# A nanobody against a HicB-like antitoxin

A phenylalanine on a helix of the target, a HicB-like antitoxin domain from Pseudomonadota, marks this binding site. Acidic residues share the helix, and a loop and short strand lie alongside. All structures and binding effects here come from computation, not experiment.

Target sequence: MRYAIVIERAGNNFSGYVPDLPGCVATGATVEETETELLSAIQFHLEGLREDGVAAPAAESIVEYVFVPAQPCAPGDAPQAARP

Starting nanobody: DVQLVESGGGLVNPGGSLRLSCAASGRTFSELHFGWFRQAPGKEREFVVAILRSGKTLDAVSLEGRFTISRDNAKNTVYLQINSLRPEDTAVYYCASLIKVSLYSFKTEETYDYWGQGTLVTVSS

Here is the predicted structure of the unmutated complex.
């Protein structure tokens, strides 16, 4: 089973979360450390759910990158040759 | 409800070891999950370790494996073994517990429903 994770830069370190497991978070000094911490937290949480007889949340989230075309600048970025 | 009482805190030398105890009552001990947190002076409370009712454990990697949680179901007690003590380990240590896993991580205070009053560990510098 695979859960999506999202890792964000947080000042001098990284923070990660799991869209399908709200509240499951971790931090780390590097992206790789944060992934490792998240994996450990996920595995522990899922085992806790199993022990309580609770079904694990489905791994339904999909994380994608989309292309966002460059946005036009504000009108003040127009050529300086605006009319007098 | 669940009552938690920590004990075993005190003054220790750097490099030493200490075992904290958390006596639990008010519910069947074997149904509970536990965690230890600590709060150093002037800092926010932080996660140390957790244990499931099965005995499986999770520790904070930043603590380098110096902190080991265990449970003794016959004595209704959870332990925190602290090794290689350092001055930065000076803090009030809190035992926490929950009955059912929530949507929150075990590293997060909001996950735990019941809290002890804490026991102070002071490591001399």
């Amino acid at each position: 089973m695979r859960y999506a994770i999202v890792i964000e830069r947080a000042g001098n370190n990284f923070s990660g979360y799991v869209p399908d497991l709200p509240g499951c978070v971790a931090t780390g000094a590097t992206v790789e450390e944060t992934e490792t911490e998240l994996l450990s937290a996920i595995q522990f949480h899922l085992e806790g759910l199993r022990e309580d007889g609770v079904a694990a949340p489905a791994a339904e989230s999909i994380v994608e990158y989309v292309f966002v075309p460059a946005q036009p600048c504000a009108p003040g970025d127009a050529p300086q040759a605006a009319r007098p | 409800d669940v009552q938690l009482v920590e004990s075993g805190g005190g003054l220790v030398n750097p490099g030493g070891s200490l075992r904290l105890s958390c006596a639990a009552s008010g519910r069947t001990f074997s149904e509970l999950h536990f965690g230890w947190f600590r709060q150093a002076p002037g800092k926010e409370r932080e996660f140390v370790v957790a244990i499931l009712r099965s005995g499986k454990t999770l520790d904070a990697v930043s603590l380098e494996g110096r902190f080991t949680i265990s449970r003794d179901n016959a004595k209704n007690t959870v332990y925190l073994q602290i090794n290689s003590l350092r001055p930065e380990d000076t803090a009030v240590y809190y035992c926490a517990s929950l009955i059912k896993v929530s949507l929150y991580s075990f590293k997060t205070e909001e996950t735990y429903d019941y809290w002890g009053q804490g026991t102070l560990v002071t490591v001399s510098s």

Numbering is sequential along each chain, with no antibody scheme. Each step makes substitutions in the incumbent, the best binder so far, and is compared with it.

## CDR1 and CDR3 at the edges of the site

Step 1 combines H33→F and K107→I. H33 hydrogen-bonds to target D52, and K107 forms a salt bridge with target E37. The variant is thought to be better able to bind, and becomes the incumbent. F33 rests against D52, while I107 lies on target V25 and A26. Nonpolar contact with this strand may be worth more than an exposed salt bridge, though neither substitution is tested alone.

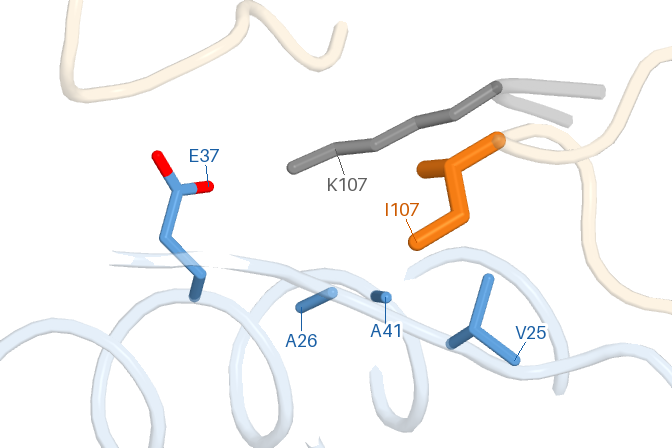
K107→I near target V25, A26 and E37, with the old side chain gray, the new one orange and target residues blue. These views use one predicted model apiece and draw its polar contacts as dashes; the text follows the consensus of the predictions, so the two can differ.

Step 2 makes S102→A and S105→N. S102 grazes target H45; S105 hydrogen-bonds to the backbone of target G23 and touches C24. Judged against the incumbent, the predicted hold is looser. A102 has no lasting contact, and N105 keeps the hydrogen bond but leaves C24. Binder V101 also loses target G48, so the small serines may help seat CDR3.

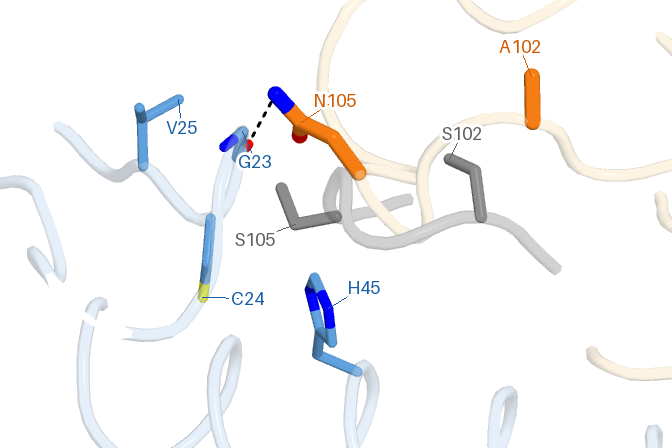
S105→N and S102→A beside target G23, C24 and H45.

Step 3 pairs A50→W with S105→N. A50 sits against target F44, and S105 against the G23 loop. With these introduced, predicted affinity falls steeply. No reliable pose emerges. Since N105 allowed a pose in step 2, the likelier cause is a tryptophan too large for the space beside F44.

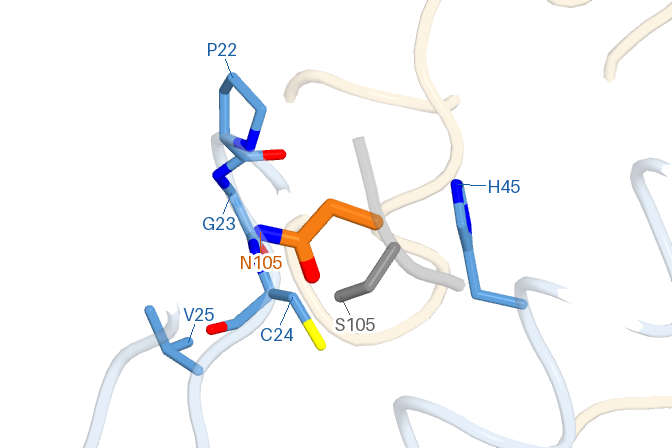
S105→N near target G23 and C24, with the variant laid onto the earlier design's pose.

Step 4 makes F33→Y and I107→V, at residues touching target D52 and the V25–A26 strand, respectively. Modelled binding is essentially unaltered, and the incumbent stays. Y33 hydrogen-bonds to D52 and the backbone of target G48, but the shorter V107 only brushes G23 and V25. A polar gain and a packing loss may cancel.

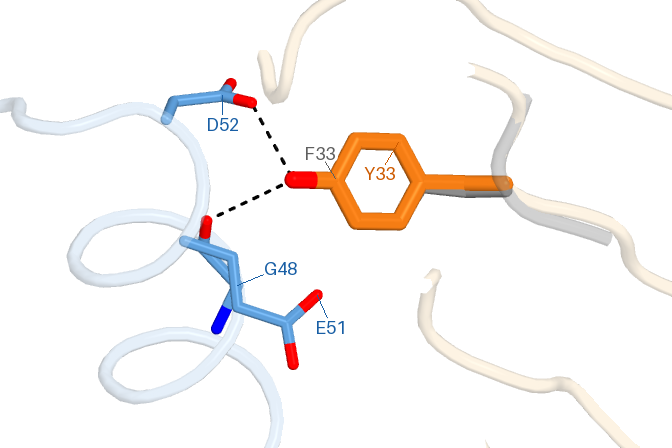
F33→Y beside target G48, E51 and D52.

Step 5 brings F33→L and Y104→T, replacing the rings that lie on target D52 and G23. This binder is predicted to underperform the incumbent. L33 has no persistent partner, and T104 merely skims the target loop and H45. Both smaller side chains seem to fill their places less well.

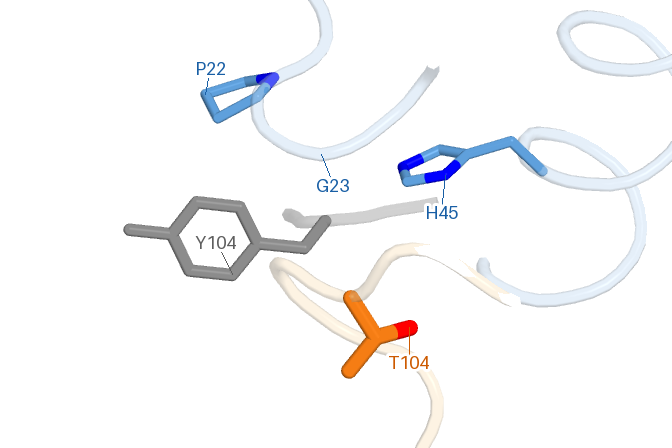
Y104→T near target P22, G23 and H45.

Step 6 tests Y104→L alone, again replacing the ring on target G23. The binder is expected to bind more weakly. L104 makes only glancing contact with target P22, G23 and H45, and binder F33 loses D52. In this background, a flat ring probably covers the glycine better than a branched chain.

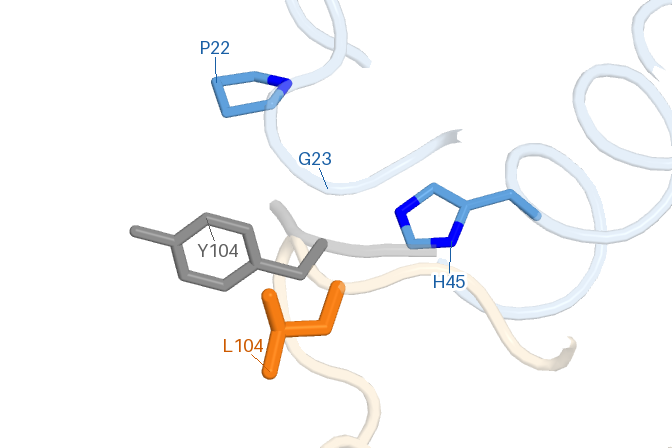
Y104→L near target P22, G23 and H45.

## CDR2 along the helix, with neighboring CDR3 positions

Step 7 combines L52→R, I99→K, K100→D and I107→M. Binder L52 nestles among target F44, E47, G48 and E51; I99 and K100 graze target D52; I107 covers V25 and A26. The variant is thought to be far less able to bind. No dependable pose is found. Burying arginine in the leucine's place, or putting aspartate near D52, could each be costly.

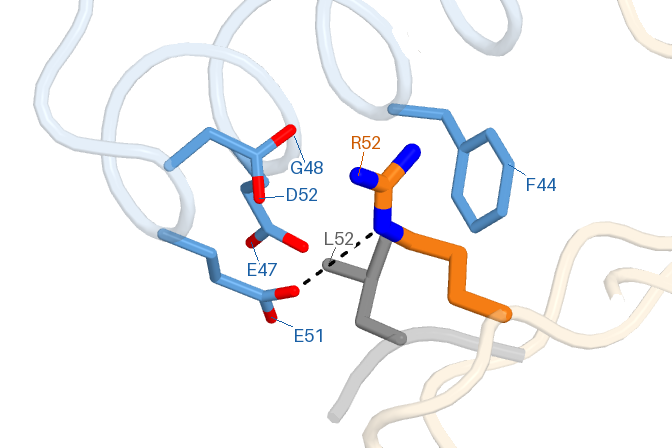
L52→R with target F44, E47, G48 and E51.

Step 8 makes L58→Y, where leucine touches target S40 and F44. Against the incumbent, the computed hold is looser. Y58 adds target A41, but binder F33 loses D52, V61 loses its backbone hydrogen bond to E37, and I107 loses A26. Here the larger ring may nudge the rest of the binder out of place.

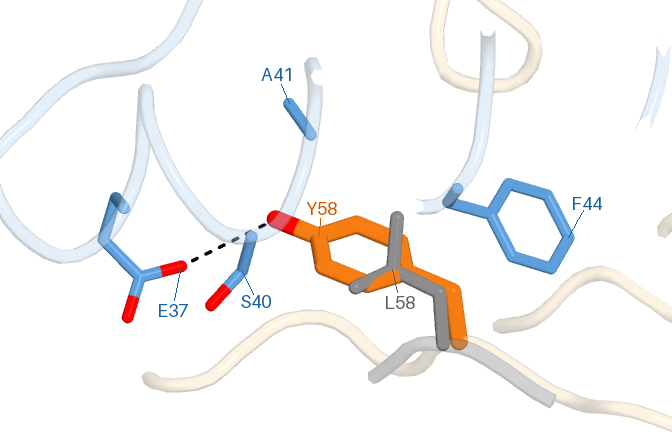
L58→Y beside target S40, A41 and F44.

Step 9 makes T111→G, at a CDR3 position with no stable target contact. Predicted affinity rises, and this becomes the incumbent. G111 does not engage the target either; binder L103 gains target P22, while I107 loses V25. Glycine might let the loop settle differently, but the contacts do not explain the gain.

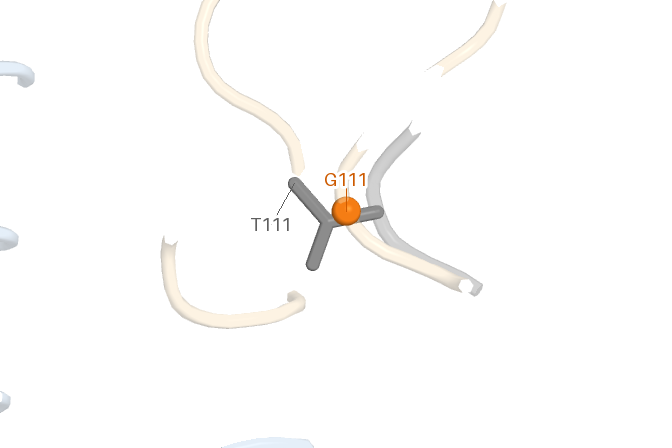
T111→G, with no target residue close enough to draw.

Step 10 pairs L58→Y with L103→G. The leucines touch target S40 and F44, and target P22, respectively. Following these substitutions, modelled binding is reduced. Y58 again reaches A41 while binder F33 and V61 lose their contacts as in step 8, suggesting the same disturbance. G103 hardly meets P22, and binder Y104 shifts there from G23.

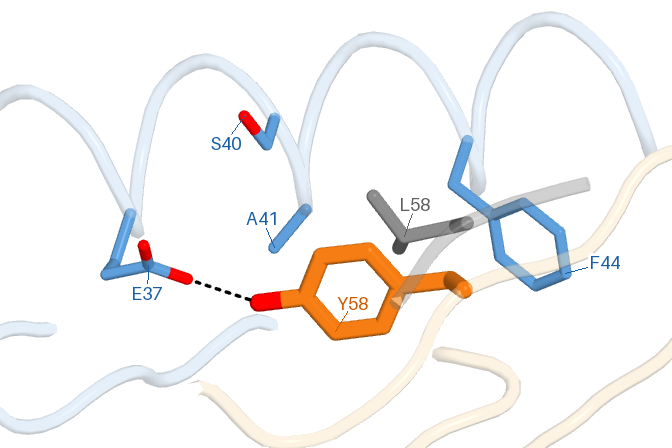
L58→Y with target E37, S40, A41 and F44.

## CDR3 over the target loop and helix

Step 11 makes S102→T and L103→G, at residues that skim target H45 and rest on P22. The variant is predicted to match the incumbent, which is retained. T102 still skims H45, while G103 forms a backbone-to-backbone hydrogen bond with target G23. That bond may compensate for the missing side chain.

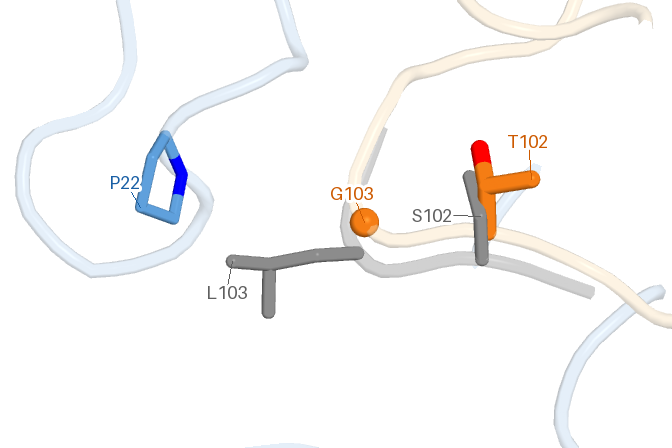
L103→G and S102→T near target P22.

Step 12 combines I51→L and Y104→A. Binder I51 scarcely reaches target F44, and Y104 lies on G23. The binder is expected to bind much more weakly. It has no trustworthy pose. Alanine would leave the loop uncovered, and leucine might disturb CDR2, but their shares cannot be separated.

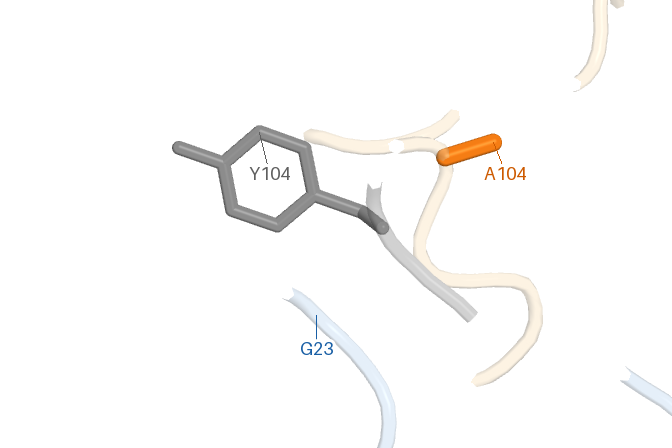
Y104→A beside target G23.

Step 13 makes L58→I and F106→Y. L58 touches target S40 and F44; F106 fits against target F44, H45 and G48. The variant is thought to be far less able to bind. I58 keeps the leucine's partners, whereas Y106 retains only F44, and binder F33 and L103 lose their contacts. The added hydroxyl is the likelier culprit, perhaps lacking room against the helix.

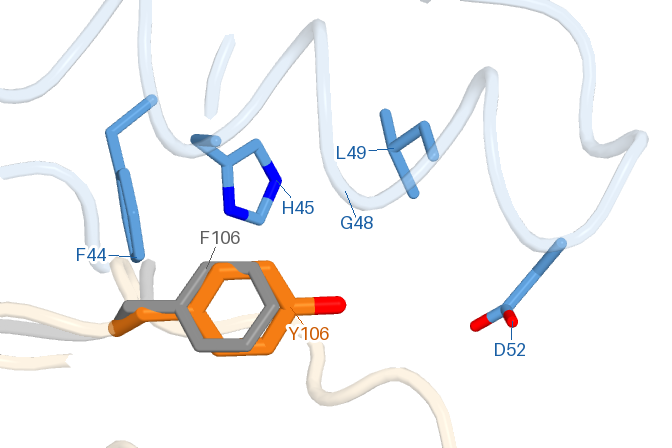
F106→Y with target F44, H45 and G48.

## The acidic patch and the face around target F44

Step 14 combines F33→R, L58→Y, L103→G and Y104→L. F33 lies on target E51 and D52, L58 on S40 and F44, L103 on P22, and Y104 on G23. Judged against the incumbent, the predicted hold is firmer, and all four are carried forward. R33 forms salt bridges with E51 and D52 and hydrogen-bonds to the G48 backbone. Y58 now hydrogen-bonds to target E37, while G103 and L104 only brush the loop. The other three substitutions brought no gain in earlier steps, so arginine's fit to the acidic patch is a plausible driver, although it is never isolated.

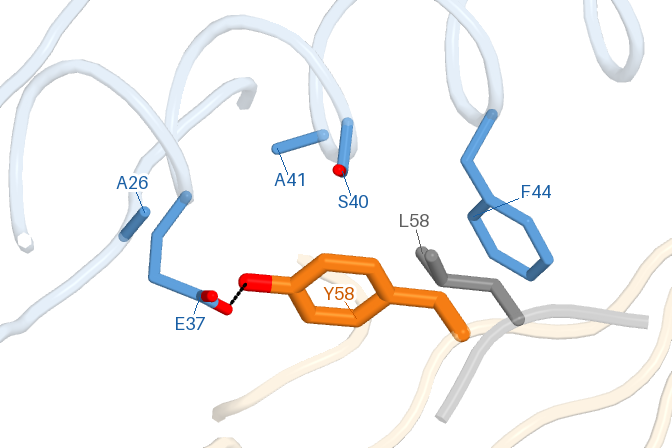
L58→Y with target E37, S40, A41 and F44.

Step 15 makes I51→Y, L52→I, R53→H and S105→G. Binder I51 grazes target F44, L52 sits on F44, E47 and G48, R53 hydrogen-bonds to E51, and S105 touches G23. Computed affinity drops sharply. The binder adopts a different pose, with I52 on target V25, H53 on Y17, and Y51 and G105 out of steady contact. Rebuilding CDR2 probably removes its grip on the helix.

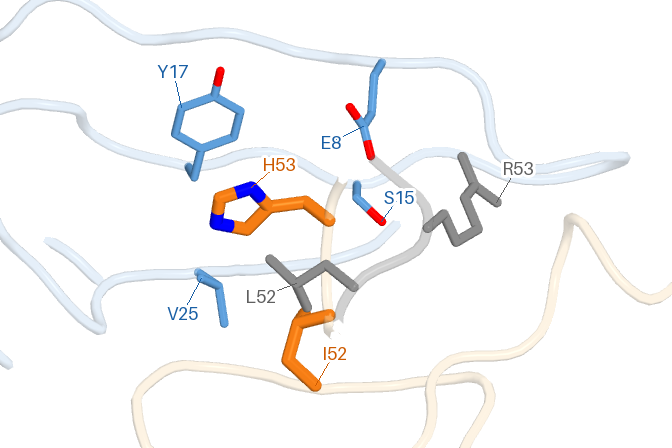
R53→H and L52→I near target Y17 and V25, with the old binder laid onto the new pose.

Step 16 combines T57→V, Y58→N, I99→F and S105→N. T57 and I99 lightly touch target F44 and D52, respectively, and S105 meets G23. Y58 spans target S40, A41 and F44 and bonds to E37. Modelled binding is greatly reduced. V57, F99 and N105 keep similar contacts, but N58 reaches only F44, and binder V101 loses target L49. The shorter side chain at 58 may explain part of the loss.

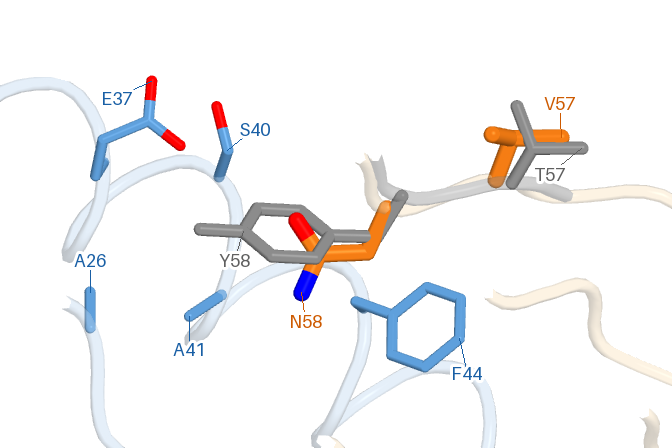
Y58→N and T57→V near target E37, A41 and F44.

Step 17 pairs Y58→R with L98→R. Y58 bonds to target E37 and covers S40, A41 and F44; L98 has no regular target contact. This binder is predicted to outperform the incumbent, and replaces it. R58 lies along A41 and F44 and hydrogen-bonds to the backbone of target V25, while binder G103 gains a backbone bond to P22. Arginine seems to offer both packing and polar reach. R98 stays off the interface, though its charge could suit this acidic target.

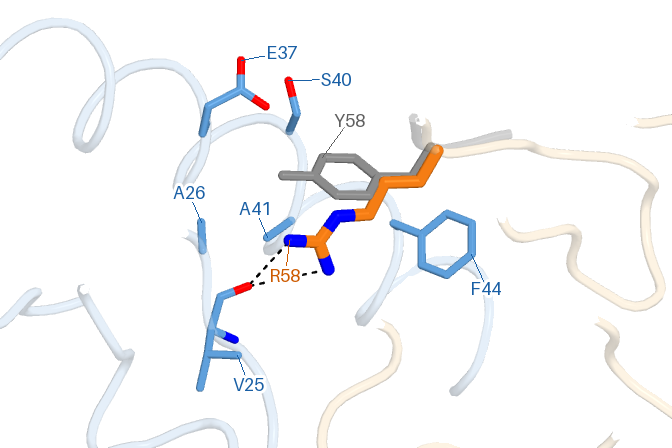
Y58→R with target V25, A41 and F44.

Step 18 makes L52→F, V101→T, G103→R and I107→Y. Binder L52 sits among target F44, E47, G48 and E51, and V101 against H45, G48 and L49. G103 bonds to the P22 backbone, and I107 covers V25 and A26. The binder is expected to bind far more weakly. No credible pose results. Added bulk at three contact positions and a hydroxyl in a largely nonpolar spot are all possible causes.

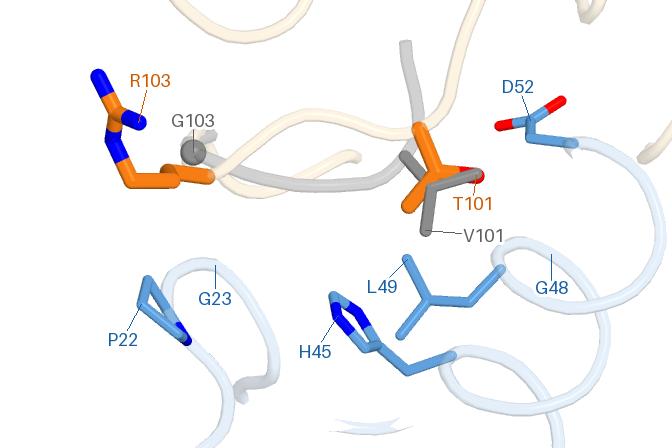
V101→T and G103→R near target P22, H45, G48 and L49.

## The whole interface

The best design comes from step 17. It carries H33→R, L58→R, L98→R, L103→G, Y104→L, K107→I and T111→G, and is predicted to bind far better than the start, in a confidently modelled pose.

Final sequence: DVQLVESGGGLVNPGGSLRLSCAASGRTFSELRFGWFRQAPGKEREFVVAILRSGKTRDAVSLEGRFTISRDNAKNTVYLQINSLRPEDTAVYYCASRIKVSGLSFITEEGYDYWGQGTLVTVSS

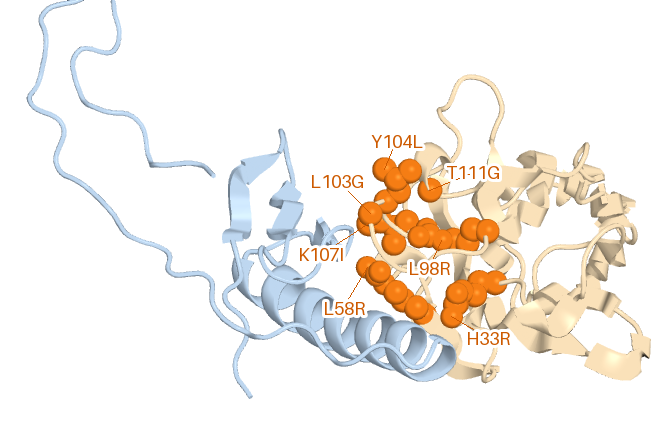
The final complex, with the target pale blue, the binder pale orange and side chains that differ from the start as orange spheres.

The predictions favor a close nonpolar fit to the target helix: binder L52 and F106 against F44, and V101 against H45, G48 and L49. Around this core, they favor arginines at binder 33 and 53 for the acidic E51–D52 patch, with S54 hydrogen-bonding to target E47 and E51. Position 58 appears to suit a long side chain that covers target A41 and F44 and reaches a polar partner, and isoleucine at 107 suits the V25–A26 strand. Glycine at 103 can meet the target loop through its backbone, and glycine at 111 helps for reasons the contacts leave unclear.

The predictions disfavor variants with a bulky residue at binder 50, tyrosine at 106, asparagine at 105, replacements for L52, or very small side chains at 104, though all were tested alongside other substitutions. Context matters too: Y58 and L104 each lower predicted binding alone, yet both belong to a combination that raises it.